Biochemist: One loop arginine of our target, a heme-binding protein from Hyphomicrobiales, meets three antibody loops at once.

The target sequence is: MTLTLADANRVIAGAIEKAEQIGARMNIAVCDAGGRLLAFQRMDGAMWAGSFGSQGKAMASAAFGRPSGDLTPRADHPTLRGIAAAEGNHMFYGQGAVPIFRQGVLIGACGVGGGSAQEDEDCARAGVEKL

The starting Fv is: VH: QVQLVQSGAEVKKPGASVKVSCKASGYSLTSKPIHWVRQAPGQGLEWMGRIDPFYNLQKYAPRLQDRVTMTRDTSTSTVYMELSSLRSEDTAVYYCARLDLFQPNYWGQGTTVTVSS VL: DVVMTQSPLSLPVTLGQPASISCKSSQSVYDEYFGQHLNWFQQRPGQSPRRLIYEASNRDSGVPDRFSGSGSGTDFTLKISRVEAEDVGVYYCMQSLQDPPTFGQGTRLEIK

Backbone model:
Amino acid sequence: MTLTLADANRVIAGAIEKAEQIGARMNIAVCDAGGRLLAFQRMDGAMWAGSFGSQGKAMASAAFGRPSGDLTPRADHPTLRGIAAAEGNHMFYGQGAVPIFRQGVLIGACGVGGGSAQEDEDCARAGVEKL
Amino acid sequence: QVQLVQSGAEVKKPGASVKVSCKASGYSLTSKPIHWVRQAPGQGLEWMGRIDPFYNLQKYAPRLQDRVTMTRDTSTSTVYMELSSLRSEDTAVYYCARLDLFQPNYWGQGTTVTVSS
Amino acid sequence: DVVMTQSPLSLPVTLGQPASISCKSSQSVYDEYFGQHLNWFQQRPGQSPRRLIYEASNRDSGVPDRFSGSGSGTDFTLKISRVEAEDVGVYYCMQSLQDPPTFGQGTRLEIK
Repeated sequence: MTLTLADANRVIAGAIEKAEQIGARMNIAVCDAGGRLLAFQRMDGAMWAGSFGSQGKAMASAAFGRPSGDLTPRADHPTLRGIAAAEGNHMFYGQGAVPIFRQGVLIGACGVGGGSAQEDEDCARAGVEKL
Repeated sequence: QVQLVQSGAEVKKPGASVKVSCKASGYSLTSKPIHWVRQAPGQGLEWMGRIDPFYNLQKYAPRLQDRVTMTRDTSTSTVYMELSSLRSEDTAVYYCARLDLFQPNYWGQGTTVTVSS
Repeated sequence: DVVMTQSPLSLPVTLGQPASISCKSSQSVYDEYFGQHLNWFQQRPGQSPRRLIYEASNRDSGVPDRFSGSGSGTDFTLKISRVEAEDVGVYYCMQSLQDPPTFGQGTRLEIK
């Protein structure tokens, strides 16, 4: 079971729809189960720094099979720092990404950056709900 | 703010089923799993299972898995726990709870289920 | 299942004096990524449980600082530095590392 580009684009469209509803300018990334980027979009006016945040949070969510916000309390622990370093320092342990499951199998993640931590996660969830 | 409000007390006969509801407010139901925990009179707490309402994924306590079913209705922000083939030892207060590792926990008010002949 | 054993099961305490409750697990509840999957709950008479302590030692918001938790691995302790009348109730530890999550038997704290 593989997350397709068409799936990823549907997720991003749903996340953007939510971002517009709440008046936020977001960066949205969708990766596969291996943390490899499938699709990315930055809304007009969103800060480009959020491109790193959205992608890094999606990668972390896929790596652990959990919302990336679950990792934040332990982000400074040597093990989590060591995993990020071994990965290449692209993972971010901040709130704003959620995994994508199909029939109980992890197939990817959606990460959002640019708003508050909770706004980012809300947008990611709204995107995933479009699948 | 965050509230979990459960359905009212129930009296059942052995062999029947009970379905307890838990309505979430003050947050999005789909953002966190909901656990069910019961407490027989004068006894401790027993975990029954959990549902992740976003993914519609359930995990049940092995001792109850043949009799318990958890469902959700995202349109009404409600989860349900149904326990079938009731016995007198199922007499208990049933709680729904949002049990996060790090985020604050919230508990419903409890639903008393009495199983008597 | 992971067995959580509390002691004492009944704990009469004089107002203003300290109280200490032990919780021991049959296997480690430590996870390299998320730490100690050990929580403490308080259940006042007639009320739903309320979490006091998460990850063995962190107080929840709104929990008085007279409550503290400590321990690691298999041995954990909840302490109340000065017991107040409102502390009457049953205290439970819970592990959530291994499914099913399991509770201790509870410790009933009373004012003597």

Structural biologist: That is target R74, which contacts CDR-H3, CDR-L1 and CDR-L2. Numbering runs sequentially along each chain. The structures and binding effects are all computed, so experiments could tell a different story.

Biochemist: Taking the start as the current lead, what happens to binding if we go with VH Y55V?

Structural biologist: It is predicted to get much weaker. In CDR-H2, the tyrosine lies against target P99 and F101 and hydrogen-bonds to the P99 backbone. Valine has neither ring nor hydroxyl, which may be why the mutant cannot be placed reliably. Tyrosine stays.

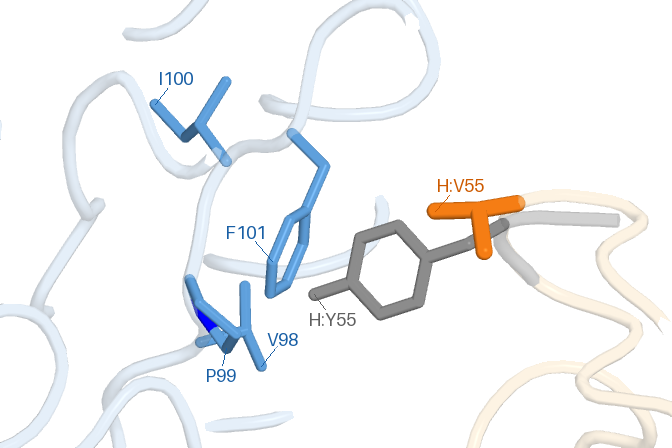
VH Y55V, with the old side chain gray, the new one orange, and target V98, P99, I100 and F101 blue. Dashes in these pictures mark polar contacts in a single prediction; the discussion ignores those that don't recur across predictions.

Biochemist: What does VH L57M do to binding?

Structural biologist: It greatly strengthens predicted binding. The CDR-H2 leucine only grazes target G104, whereas methionine rests against target F101. Its flexible, unbranched chain probably reaches that ring more easily, and sulfur pairs well with aromatics. This mutant becomes the current lead.

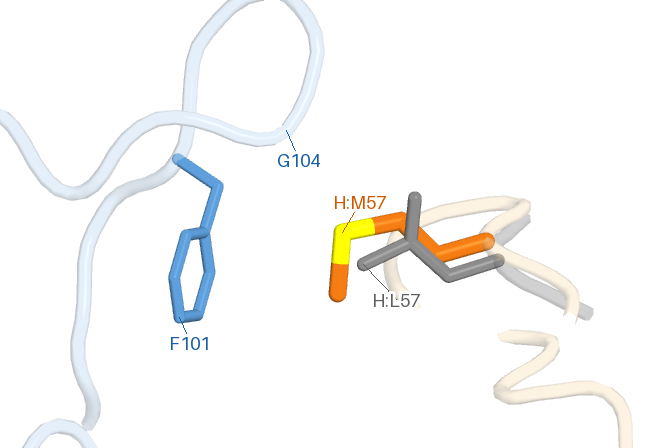
VH L57M beside target F101 and G104.

Biochemist: I only have budget for mutants that improve binding. Does VH F54W qualify?

Structural biologist: It doesn't; computed binding falls sharply. This CDR-H2 phenylalanine sits on a target helix, against R125, V128 and E129. With tryptophan there is no dependable binding geometry, so I can only infer that the larger ring fits poorly.

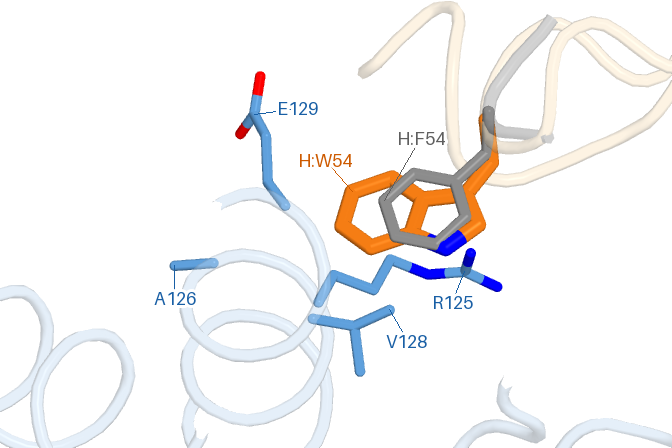
VH F54W with target R125, A126, V128 and E129.

Biochemist: How's binding affected by VH Q103F?

Structural biologist: Positively, in the prediction. The CDR-H3 glutamine has no lasting target contact, but phenylalanine settles on target P73, and proline is a good partner for an aromatic face. A close approach between VH D100 and target D70 also disappears, possibly easing charge repulsion. The replacement joins VH M57 in the current lead.

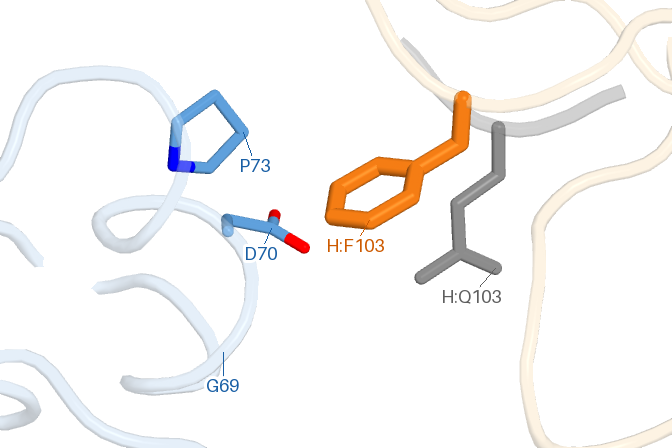
VH Q103F near target G69, D70 and P73.

Biochemist: What happens if we go with VH T30I?

Structural biologist: Nothing really; expected binding is roughly unchanged. Either residue at this CDR-H1 position makes a backbone hydrogen bond to target R125. Isoleucine also leans on that arginine, with no evident benefit, so threonine stays.

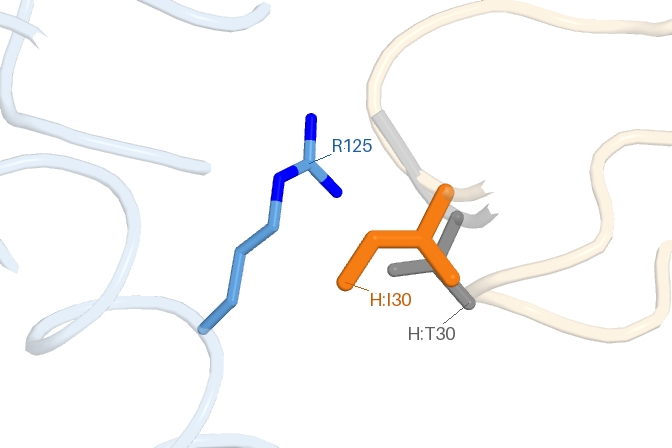
VH T30I next to target R125.

Biochemist: What does VH F102M do to binding?

Structural biologist: It weakens modelled binding, so we pass on it. Both side chains reach from CDR-H3 to target P73 and R74, so the contacts alone don't explain the loss. A flat ring may cover proline and arginine better than a flexible chain does.

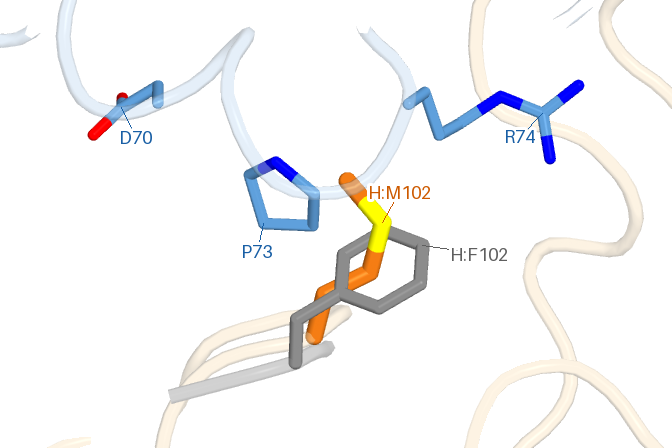
VH F102M with target D70, P73 and R74.

Biochemist: Does VH Y55L earn a place in my budget?

Structural biologist: It doesn't; predicted binding drops steeply, and the mutant's position on the target is uncertain. Leucine is larger than valine, yet it too lacks a ring for target P99 and F101 and a hydroxyl for the P99 backbone. Hydrophobicity alone seems insufficient.

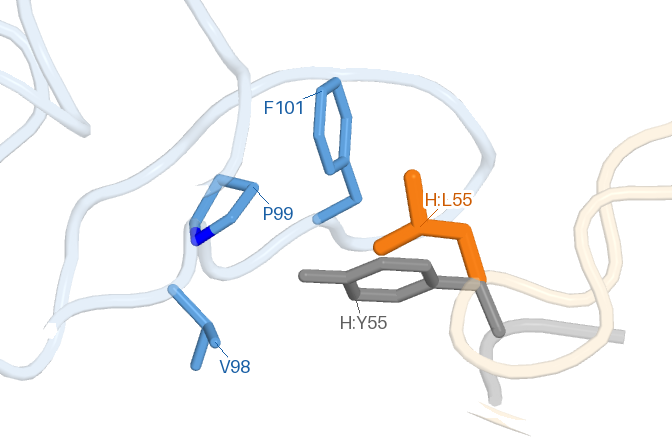
VH Y55L beside target V98, P99 and F101.

Biochemist: How's binding affected by VH F103T?

Structural biologist: Very negatively, by the computation. The contact with target P73 goes, and threonine finds no stable substitute. Like glutamine, it is polar and offers little surface to the proline, which supports keeping the ring.

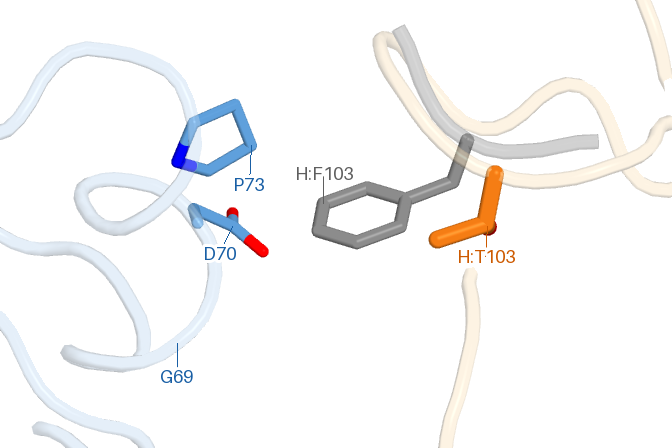
VH F103T near target G69, D70 and P73.

Biochemist: What happens to binding with VL E32T?

Structural biologist: It is expected to get weaker. The CDR-L1 glutamate lies against target T79 and hydrogen-bonds to it. Threonine makes only a backbone hydrogen bond there, perhaps because it is too short to pack. Glutamate stays.

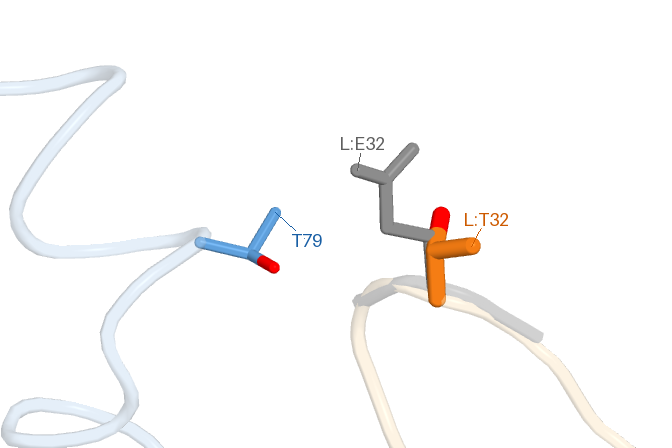
VL E32T next to target T79.

Biochemist: What does VL F34Y do to binding?

Structural biologist: It severely weakens predicted binding, so phenylalanine remains. Both rings sit in CDR-L1 against target R66 and L71, and the contacts give no explanation. One possibility is that the added hydroxyl loses its water without finding a partner.

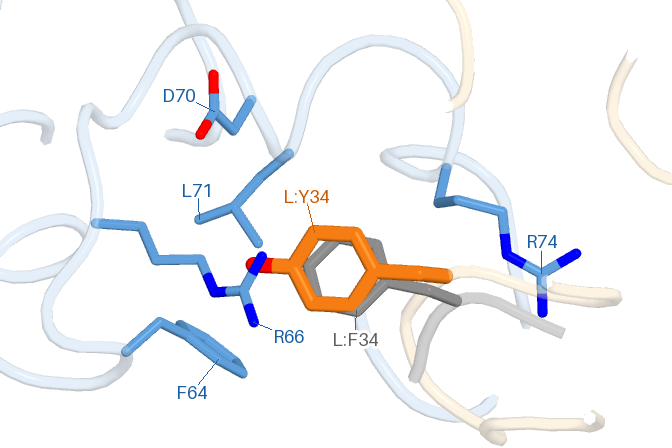
VL F34Y among target F64, R66, D70, L71 and R74.

Biochemist: Does VH F54Y + VH F103Y + VL E32T qualify for the budget?

Structural biologist: It doesn't; modelled binding goes far down. In the current lead, these positions touch the target's R125 helix, P73 and T79, respectively, but the mutant gives no trustworthy arrangement to compare. VL E32T is unfavorable alone, and the share of either tyrosine cannot be separated out.

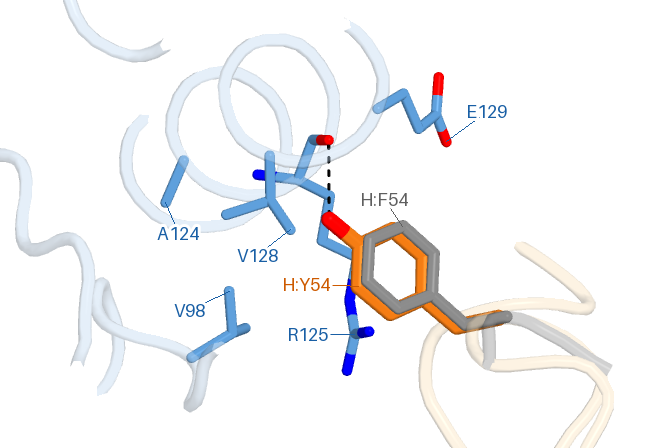
VH F54Y with target V98, A124, R125, V128 and E129.

Biochemist: How's binding affected by VL N58S?

Structural biologist: It isn't, really, in the prediction. Neither asparagine nor serine at this CDR-L2 position consistently reaches the target, so there is probably little to gain or lose. The current lead stands.

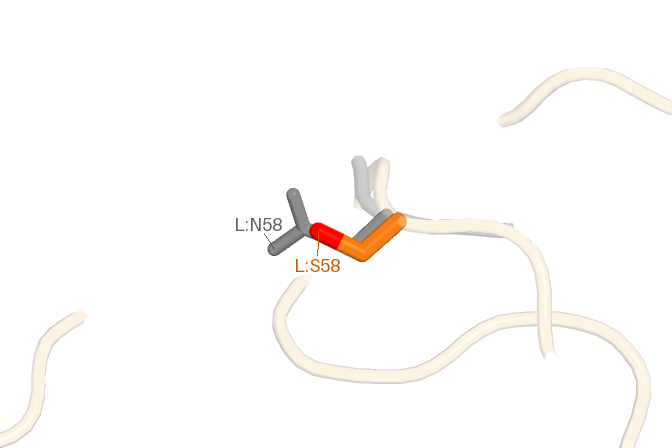
VL N58S, with no target residue close enough to draw.

Biochemist: What happens if we go with VH F54D?

Structural biologist: Computed binding gets much weaker, and no convincing complex emerges. Aspartate might look like a partner for target R125, but it gives up the ring covering R125, V128 and E129, and could repel that glutamate. We keep phenylalanine.

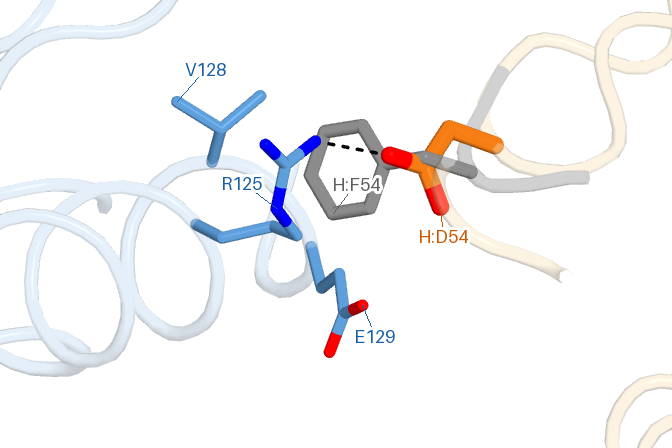
VH F54D beside target R125, V128 and E129.

Biochemist: What does VH T30W + VH F102W + VL L97R do to binding?

Structural biologist: It strengthens predicted binding, and all three replacements enter the current lead. VH W102 keeps the contacts with target P73 and R74, using a broader ring. VH W30 loses the backbone hydrogen bond to target R125 and has no persistent contact, while VL position 97, in CDR-L3, has none before or after.

Elsewhere, VH F103 now touches target D70, VL E32 gains a backbone hydrogen bond to target R74, and VL Y33 loses contact with target L80. The broader ring is a plausible contributor, but no mutant isolates any of the three.

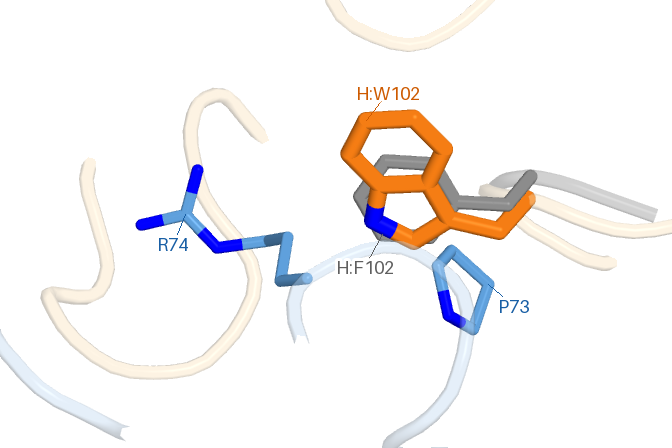
VH F102W with target P73 and R74.

Biochemist: Would VH F54L qualify for my budget?

Structural biologist: It wouldn't; expected binding falls a long way. Leucine still touches target R125 and E129 but trades V128 for V98, and VH S31 loses its backbone hydrogen bond to target R125. The phenyl ring may seat the neighboring loops on this helix in a way that a branched chain cannot.

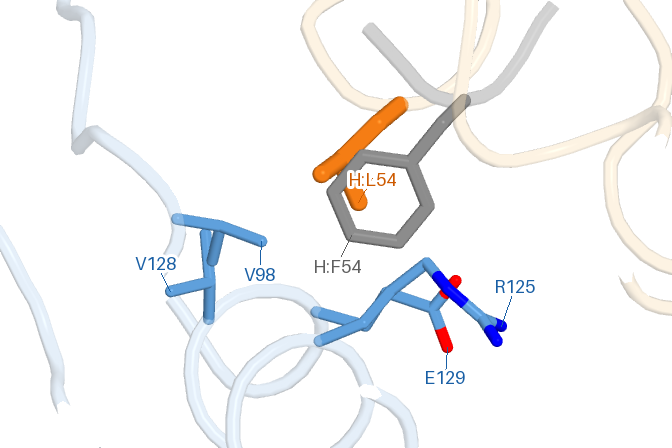
VH F54L near target V98, R125, V128 and E129.

Biochemist: Which design comes out best overall?

Structural biologist: The one carrying VH T30W + VH L57M + VH F102W + VH Q103F + VL L97R. It is predicted to bind far better than the start, with a confidently modelled interface.

Its sequence is: VH: QVQLVQSGAEVKKPGASVKVSCKASGYSLWSKPIHWVRQAPGQGLEWMGRIDPFYNMQKYAPRLQDRVTMTRDTSTSTVYMELSSLRSEDTAVYYCARLDLWFPNYWGQGTTVTVSS VL: DVVMTQSPLSLPVTLGQPASISCKSSQSVYDEYFGQHLNWFQQRPGQSPRRLIYEASNRDSGVPDRFSGSGSGTDFTLKISRVEAEDVGVYYCMQSRQDPPTFGQGTRLEIK

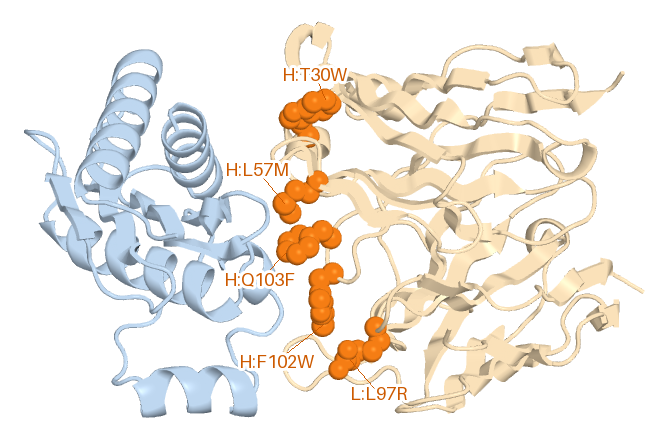
The whole final complex, with the target pale blue, the binder pale orange and the side chains that differ from the start as orange spheres.

Biochemist: So what does this target want from a binder?

Structural biologist: The predictions favor closely fitted aromatics on two patches. On the first, CDR-H2 supplies VH F54 for the target's R125 helix, VH Y55 for the strand at target P99, and flexible VH M57 for target F101. On the second, rings at VH 102 and 103 cover target P73 and its neighbors, VL F34 meets target R66 and L71, and VL E32 reaches target T79.

Other final contacts are untested by replacement: VL Y33 rests on target F64, T79 and I83, VH Y27 hydrogen-bonds to target D122, and VH K32 forms a salt bridge with target D70.

The predictions disfavor tryptophan, leucine or aspartate at VH 54, aliphatic residues at VH 55, methionine at VH 102, glutamine or threonine at VH 103, and threonine at VL 32. Even an added hydroxyl at VL 34 is costly in the model, so the choice of ring appears to matter as well as having one.